Researcher: The target is a DUF1353 domain-containing protein from Alphaproteobacteria.

Target sequence: MERFPDELVLRKLNGSEWEVQARFRYWSARLLWWIEVPAGFTTDLASIPWFGRWYVSVDGDHTKAAVVHDYLYTRASAATFPSLTRREADRVFREALRLRGVGPIKTWIMYAAVRIGGGRMYRDE

Starting binder: VESRLIIIDEAGAEIREVSDISPGEIVEAFERLGRDALERDPNIEFEVELEIDEDGTATVMAQFGDVLVVLYELEDADDARRLYERISERLAEL

The predicted pose of the binder on its target:
């Protein structure tokens, strides 16, 4: 079963924002459901940490996971996942990172970044 | 106990391989980190989690505000569950 059946097509809007050009799906084993990121979704890829010694390439295996995670943080995703907690969204991020082949240490660092989450607002809660 | 310990905060991460350390010593280490966090912020709430990773190993983790402590690659899930329970109980007493 293809867990990421679609290509991720992003259009750069400005210095830090990107727009998803076509519906982009991820099957989450943790949720036992498809997460469908709609065309037109905009994100600054805030789920990718940019710390100095933690710096990871933007151009890499983790981008698909970051788009899914950014989408789960929005109120729009609550239409499909009304009871999804921030903790579970962060766990889905970890799942997706490992499926993309991100190594265990980098995965834990990226997970920690979203758990600690300075400045992020989960569904404005 | 053989595992890996990661301590992650705003400044970075410290990674240690842990071997031949008793469960009691591990519980004490988590408790000390929790006490240190309370000294910085007395209103901090602790989160403790147990999870089975995709490779079948277990992970025990705790969040102390802006510090995440992860003990991962635990080979025995029952041992990990017991550690999780002891850590949870000890931290609840703080």

All structures and binding effects discussed here are predictions, not measurements.

What does threonine in place of the binder's Glu49 do?

Modeller: The variant ranks far worse. Glu49, on the binder's third strand, lies against target Arg87 and forms salt bridges with it and Arg91. With threonine, the binder has no reliable placement on the target. A short, neutral side chain probably cannot satisfy those arginines. The starting design remains the incumbent.

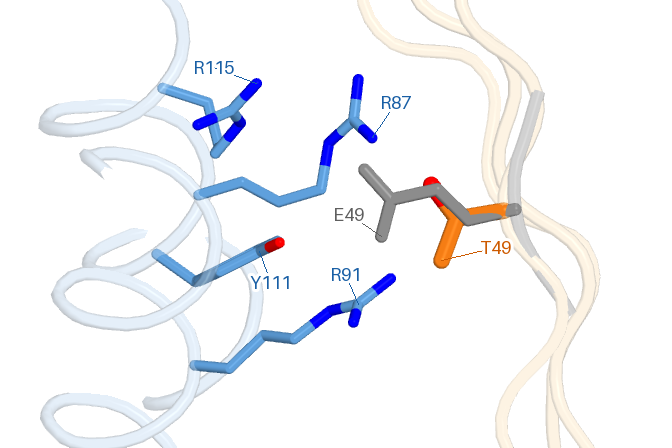
Threonine (orange) in place of Glu49 (gray), overlaid on the earlier pose, with target Arg87, Arg91, Tyr111 and Arg115 (blue). In every panel, a dashed line is a polar contact in that particular model; the discussion ignores those that don't recur across predictions.

Researcher: And leucine in place of Ala11?

Modeller: It ranks about the same and is not kept. Ala11, in a binder loop, makes a backbone hydrogen bond to target Arg53, while leucine has no lasting contact. That bond seems to contribute little.

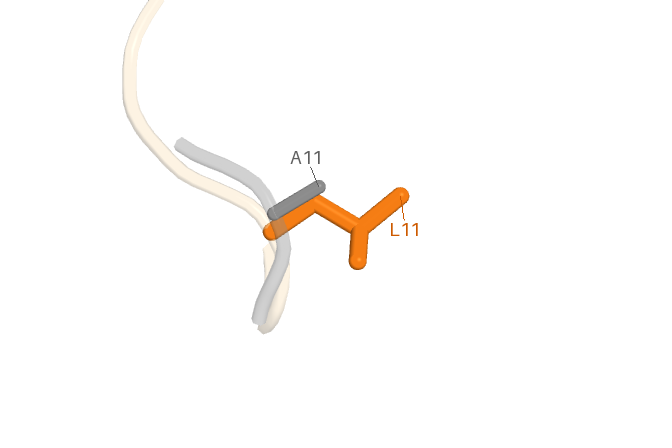
Leucine in place of Ala11, with no target residue near enough to draw.

Researcher: What about asparagine in place of Gly12, with methionine in place of Glu54?

Modeller: That variant is predicted to bind much more weakly and is dropped. Gly12, on the second strand, only grazes target Trp54, and the binder's loop residue Glu54 has no steady partner, yet the variant cannot be placed with confidence. Those contacts do not explain the loss.

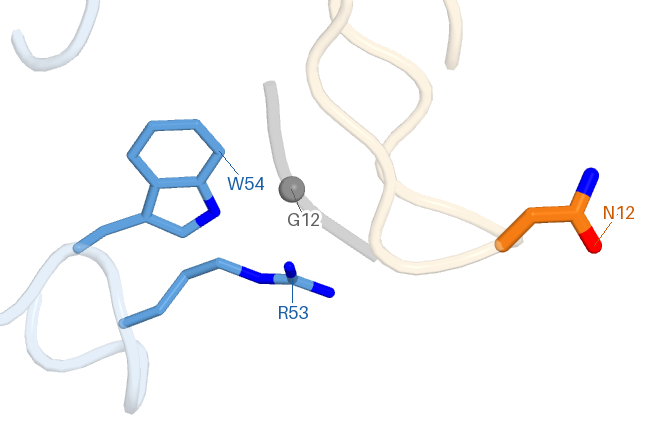
Asparagine in place of Gly12, overlaid on the earlier pose, with target Arg53 and Trp54.

Researcher: Serine in place of Asp9, and proline in place of Glu51?

Modeller: The pair ranks far worse, so the incumbent stays. Asp9, on the first strand, just brushes target Ile116, but Glu51, on the third, forms salt bridges with target Arg30, Arg91 and Arg94. No convincing complex emerges afterwards. Proline removes the charge and lacks the backbone hydrogen used in strand pairing, making it the likelier cause, though it is not tested alone.

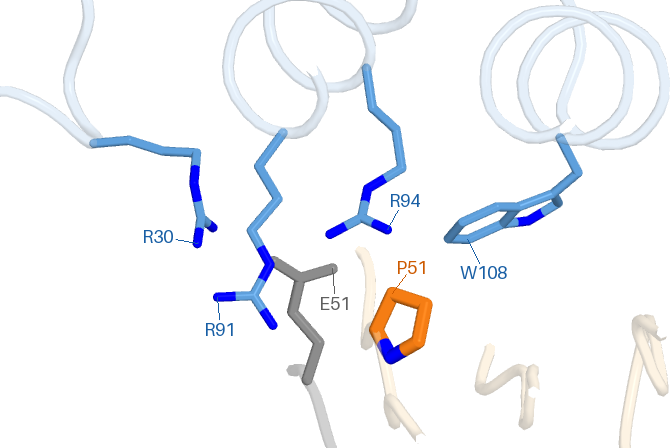
Proline in place of Glu51, with target Arg30, Arg91, Arg94 and Trp108.

Researcher: How about isoleucine in place of Glu51, with leucine in place of Tyr72?

Modeller: Predicted binding is much weaker, and neither edit is kept. Isoleucine suits a strand but cannot replace Glu51's salt bridges, while leucine removes the ring that the fifth strand rests on target Trp108. The new arrangement is too uncertain to read contacts from, and either loss could matter.

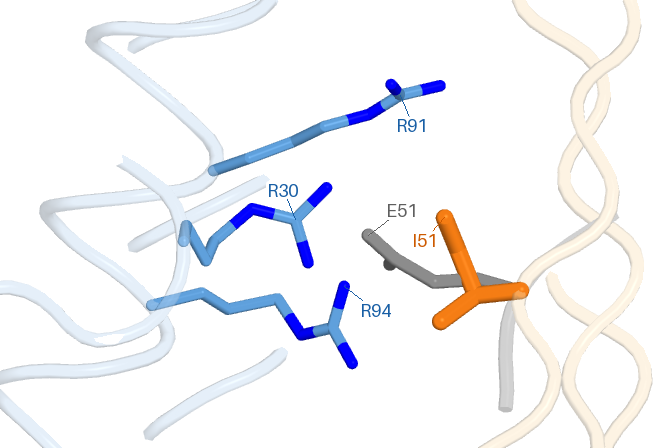
Isoleucine in place of Glu51, overlaid on the earlier pose, with target Arg30, Arg91 and Arg94.

Researcher: Leucine in place of Ile6, and aspartate in place of Glu51?

Modeller: This variant is predicted to bind more tightly and becomes the incumbent. Asp51 keeps the bridge to target Arg94, trades Arg30 and Arg91 for Arg98, and sits against Trp108. Leu6, on the first strand, skims target Ile105 as well as Trp108, which isoleucine already brushes. Elsewhere, binder Glu47 picks up target Arg91, and binder Leu68 meets target Ile116. A shorter acid may let the sheet settle closer while still pairing with arginines, but the edits cannot be credited separately.

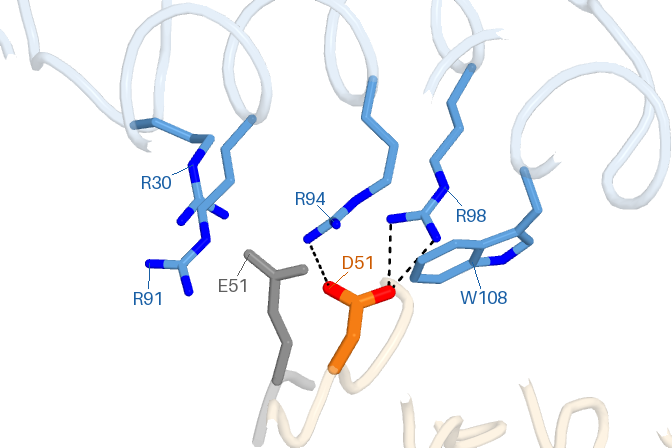
Aspartate in place of Glu51, with target Arg30, Arg91, Arg94, Arg98 and Trp108.

Researcher: From there, valine in place of Leu6, and glutamate in place of Asp9?

Modeller: It ranks far worse and is set aside. Leu6 has only faint contact with target Ile105 and Trp108, as does Asp9 with target Ile116, yet the variant has no dependable bound arrangement. Such light contacts offer no clear explanation.

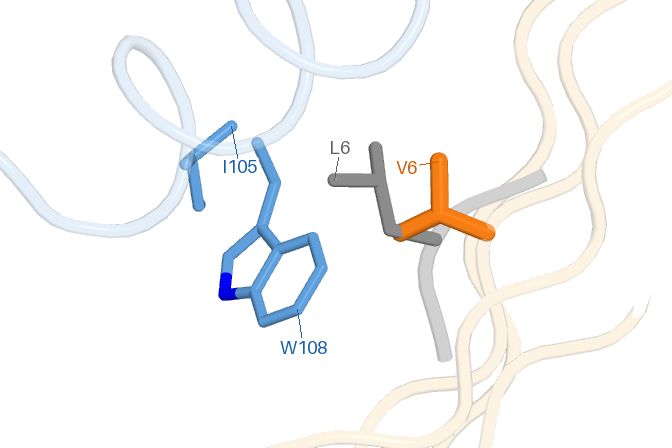
Valine in place of Leu6, with target Ile105 and Trp108.

Researcher: What does isoleucine in place of Tyr72 do?

Modeller: It ranks better and is carried forward. In the incumbent, the tyrosine leans on target Ile105, whereas isoleucine meets both Ile105 and Trp108. A compact, branched hydrophobic side chain probably fits this face of the target helix more snugly. Binder Arg4 also reaches target Ile105, and the salt bridges rearrange: binder Asp51 swaps target Arg98 for Arg30, binder Asp53 takes over Arg98, and binder Glu47 lets go of target Arg115.

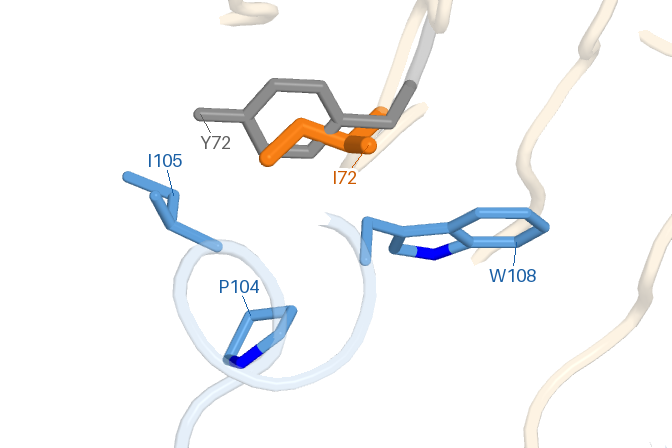
Isoleucine in place of Tyr72, with target Pro104, Ile105 and Trp108.

Researcher: Glutamate in place of Met61, together with asparagine in place of Leu68?

Modeller: The variant is expected to bind far more weakly, so the incumbent holds. Met61, on the fourth strand, rests on target Trp108, and Leu68, on the fifth, covers target Tyr111, Ala112 and Ile116. With both made polar, the binder's position becomes uncertain, plausibly because this greasy surface loses its cover.

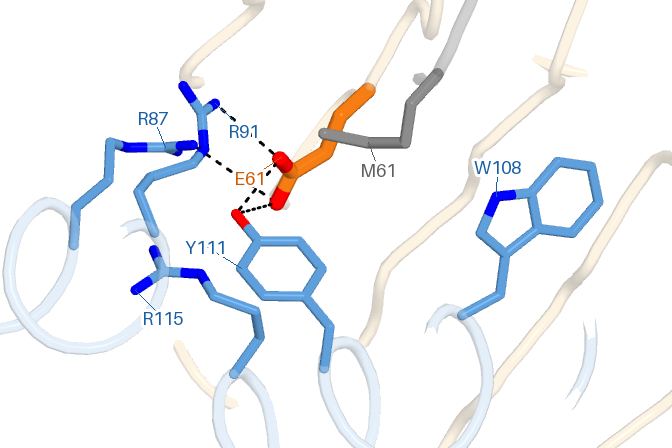
Glutamate in place of Met61, with target Arg87, Arg91, Trp108, Tyr111 and Arg115.

Researcher: Isoleucine in place of Ala29, and serine in place of Thr59?

Modeller: Predicted binding is tighter, and both edits join the incumbent. Position 29, in the binder's first helix, has no stable target contact either way. Position 59, on the fourth strand, lies against target Trp108 before and after. Binder Glu47 regains target Arg115, and binder Asp51 settles against target Arg94 and switches from Arg30 back to Arg98, while binder Leu68 leaves target Ile116. Dropping a methyl group may ease the fit around the tryptophan, or isoleucine may firm up the fold.

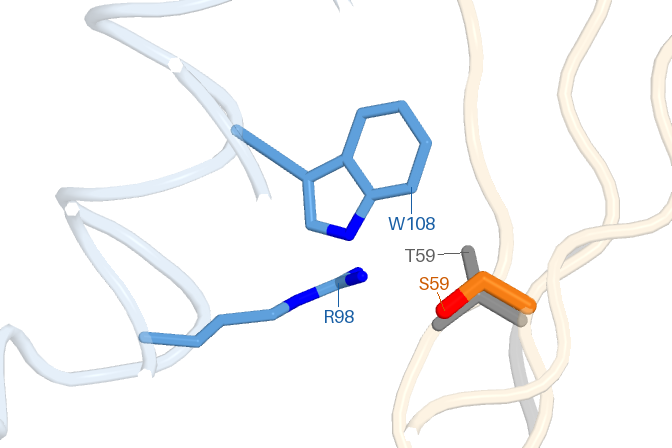
Serine in place of Thr59, with target Arg98 and Trp108.

Researcher: And valine in place of Ile15, with alanine in place of Val27?

Modeller: That ranks far worse and is discarded. Position 15, on the second strand, keeps its contact with target Ile105, and position 27, in the first helix, has no steady contact before or after. Binder Leu6, Ile8 and Glu10 lose target Ile105, Ile109 and Ile116 respectively, although new contacts appear, including binder Met61 with target Tyr111. Smaller side chains might loosen the interface or the binder's own core, but the contacts do not settle which.

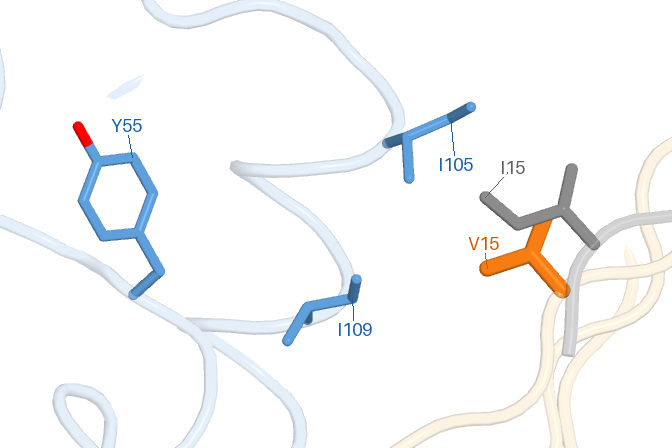
Valine in place of Ile15, with target Tyr55, Ile105 and Ile109.

Researcher: Serine in place of Asp9, now with aspartate in place of Glu49?

Modeller: It is predicted to bind much more weakly, leaving the incumbent unchanged. Glu49 by now lies along target Arg91 and bridges to Arg91 and Arg94. Aspartate bridges to Arg87 and Arg91, without that close packing. Position 9 goes from brushing target Phe51 and Ile116 to brushing only Ile116, and binder Ile72 and Glu73 lose target Pro104. The shorter acid is a suspect, though this pair cannot establish that.

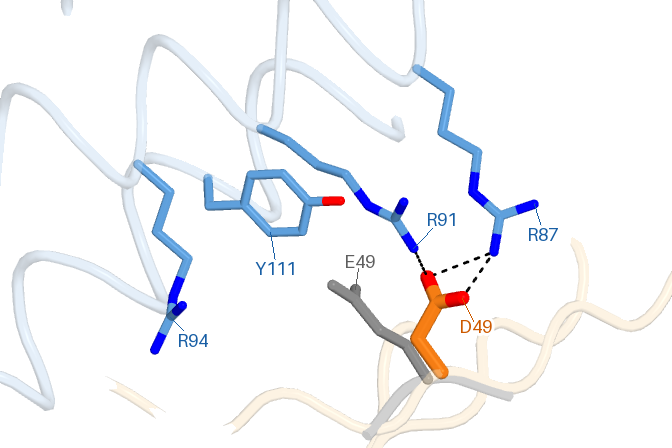
Aspartate in place of Glu49, with target Arg87, Arg91, Arg94 and Tyr111.

Researcher: What about glutamate in place of Met61, with aspartate in place of Leu74?

Modeller: It ranks roughly level with the incumbent and is not adopted. Position 61 gives up target Trp108 for salt bridges to Arg87 and Arg94, plus packing and a hydrogen bond with Tyr111. Position 74, in a binder loop, still has no regular partner. The new polar contacts may offset lost packing, which includes binder Ile8 on target Ile109. This also casts suspicion on the asparagine at 68 in the earlier pairing with Glu61.

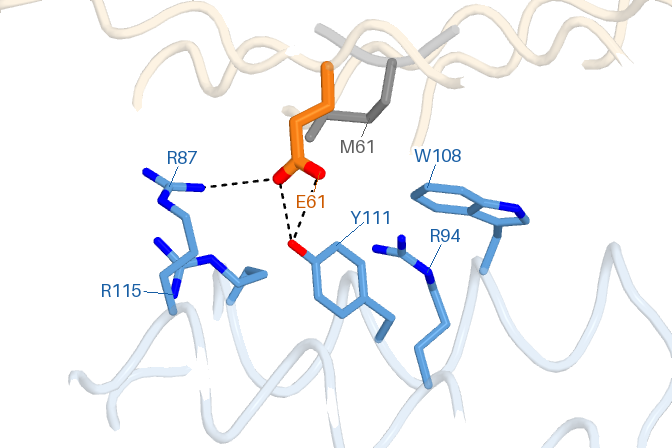
Glutamate in place of Met61, with target Arg87, Arg94, Trp108, Tyr111 and Arg115.

Researcher: And aspartate in place of Glu49 by itself?

Modeller: It ranks far worse, so Glu49 stays. The bridges to target Arg91 and Arg94 vanish, leaving only glancing contact with Arg91 and Trp108. The binder shifts, bringing its Val69 and Leu71 onto target Ala112 and Trp108, while its Leu6 leaves target Ile105. Removing a single methylene group is enough, even with the charge preserved.

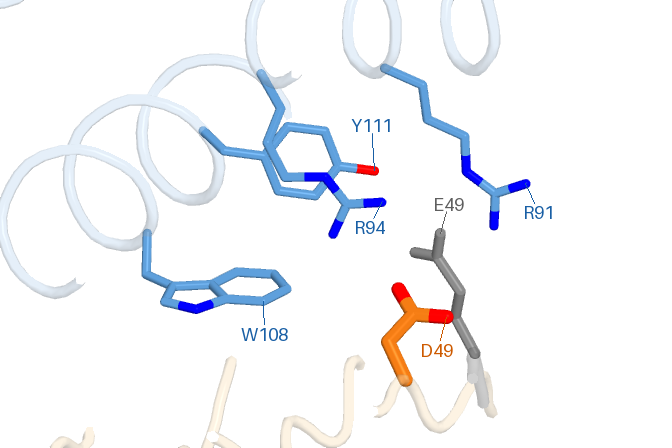
Aspartate in place of Glu49, with target Arg91, Arg94, Trp108 and Tyr111.

Researcher: What if proline in place of Glu10 accompanies aspartate in place of Glu49?

Modeller: Modelled binding is again much weaker, and the incumbent stands. Glu10, in a binder loop, rests on target Ile116, whereas proline only skims Phe51 and Ile116. Here Asp49 does keep the bridges to target Arg91 and Arg94, so missing bridges cannot be the whole explanation. Every Asp49 variant loses the packing against Arg91, which suggests that glutamate's longer stem matters.

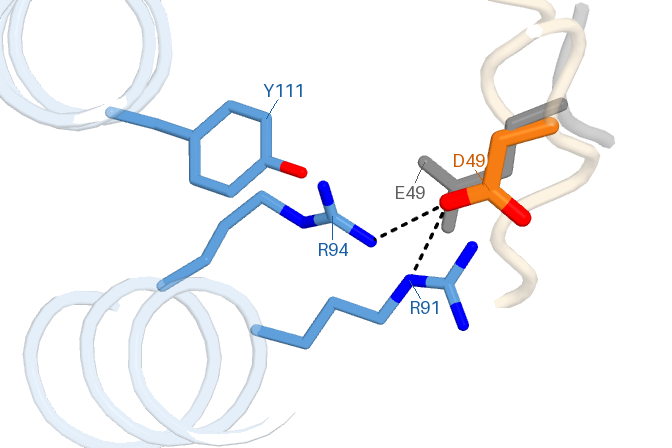
Aspartate in place of Glu49, with target Arg91, Arg94 and Tyr111.

Researcher: Valine in place of Ile8, and asparagine in place of Leu68?

Modeller: This variant ranks far worse and is not kept. Ile8, on the first strand, sits on target Ile109 and Ala112; the binder shifts, and valine meets target Phe51, Ala112 and Ile116. Leu68 covers target Tyr111 and Ala112, while asparagine hardly reaches Ile116. Both Asn68 variants fare badly, consistent with an amide being unsuited to this nonpolar patch, though neither isolates it.

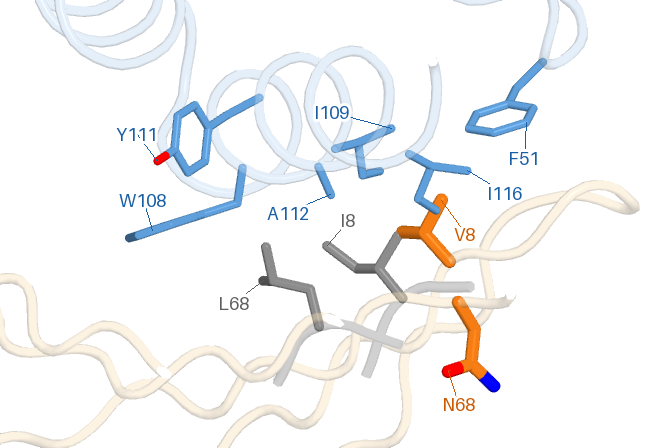
Valine in place of Ile8 and asparagine in place of Leu68, with target Phe51, Trp108, Ile109, Tyr111, Ala112 and Ile116.

Researcher: Which design is best overall?

Modeller: The incumbent, with leucine in place of Ile6, isoleucine in place of Ala29, aspartate in place of Glu51, serine in place of Thr59 and isoleucine in place of Tyr72. It ranks far better than the start, and its interface is predicted with confidence.

Final binder: VESRLLIIDEAGAEIREVSDISPGEIVEIFERLGRDALERDPNIEFEVELDIDEDGTASVMAQFGDVLVVLIELEDADDARRLYERISERLAEL

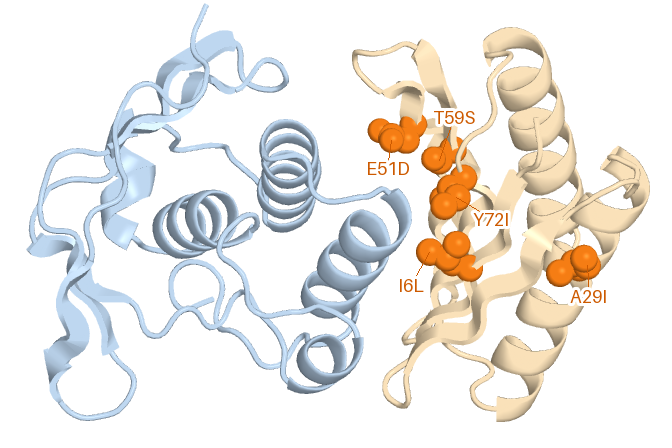
The final complex, with the target pale blue, the binder pale orange and the side chains that differ from the start as orange spheres.

Researcher: So what does this target want from a binder?

Modeller: The predictions favor a sheet with an acidic strand beside a hydrophobic patch. Binder Glu47, Glu49, Asp51 and Asp53 face target Arg87, Arg91, Arg94, Arg98 and Arg115. Length appears to matter along with charge: position 49 favors glutamate, while 51 accommodates aspartate.

Binder Leu6, Ile8, Ile15, Met61, Leu68, Val70 and Ile72 cover the target helix from Pro104 to Ile116, around Trp108. Isoleucine is favored over tyrosine at binder position 72, a small serine fits at 59, and 61 can apparently exchange packing for polar contacts.

The predictions argue against aspartate or threonine at 49. Less certainly, because the evidence comes from paired edits, they also disfavor removing the acid at 51, making 68 polar, or shrinking the hydrophobic side chains at 6, 8, 15 and 27.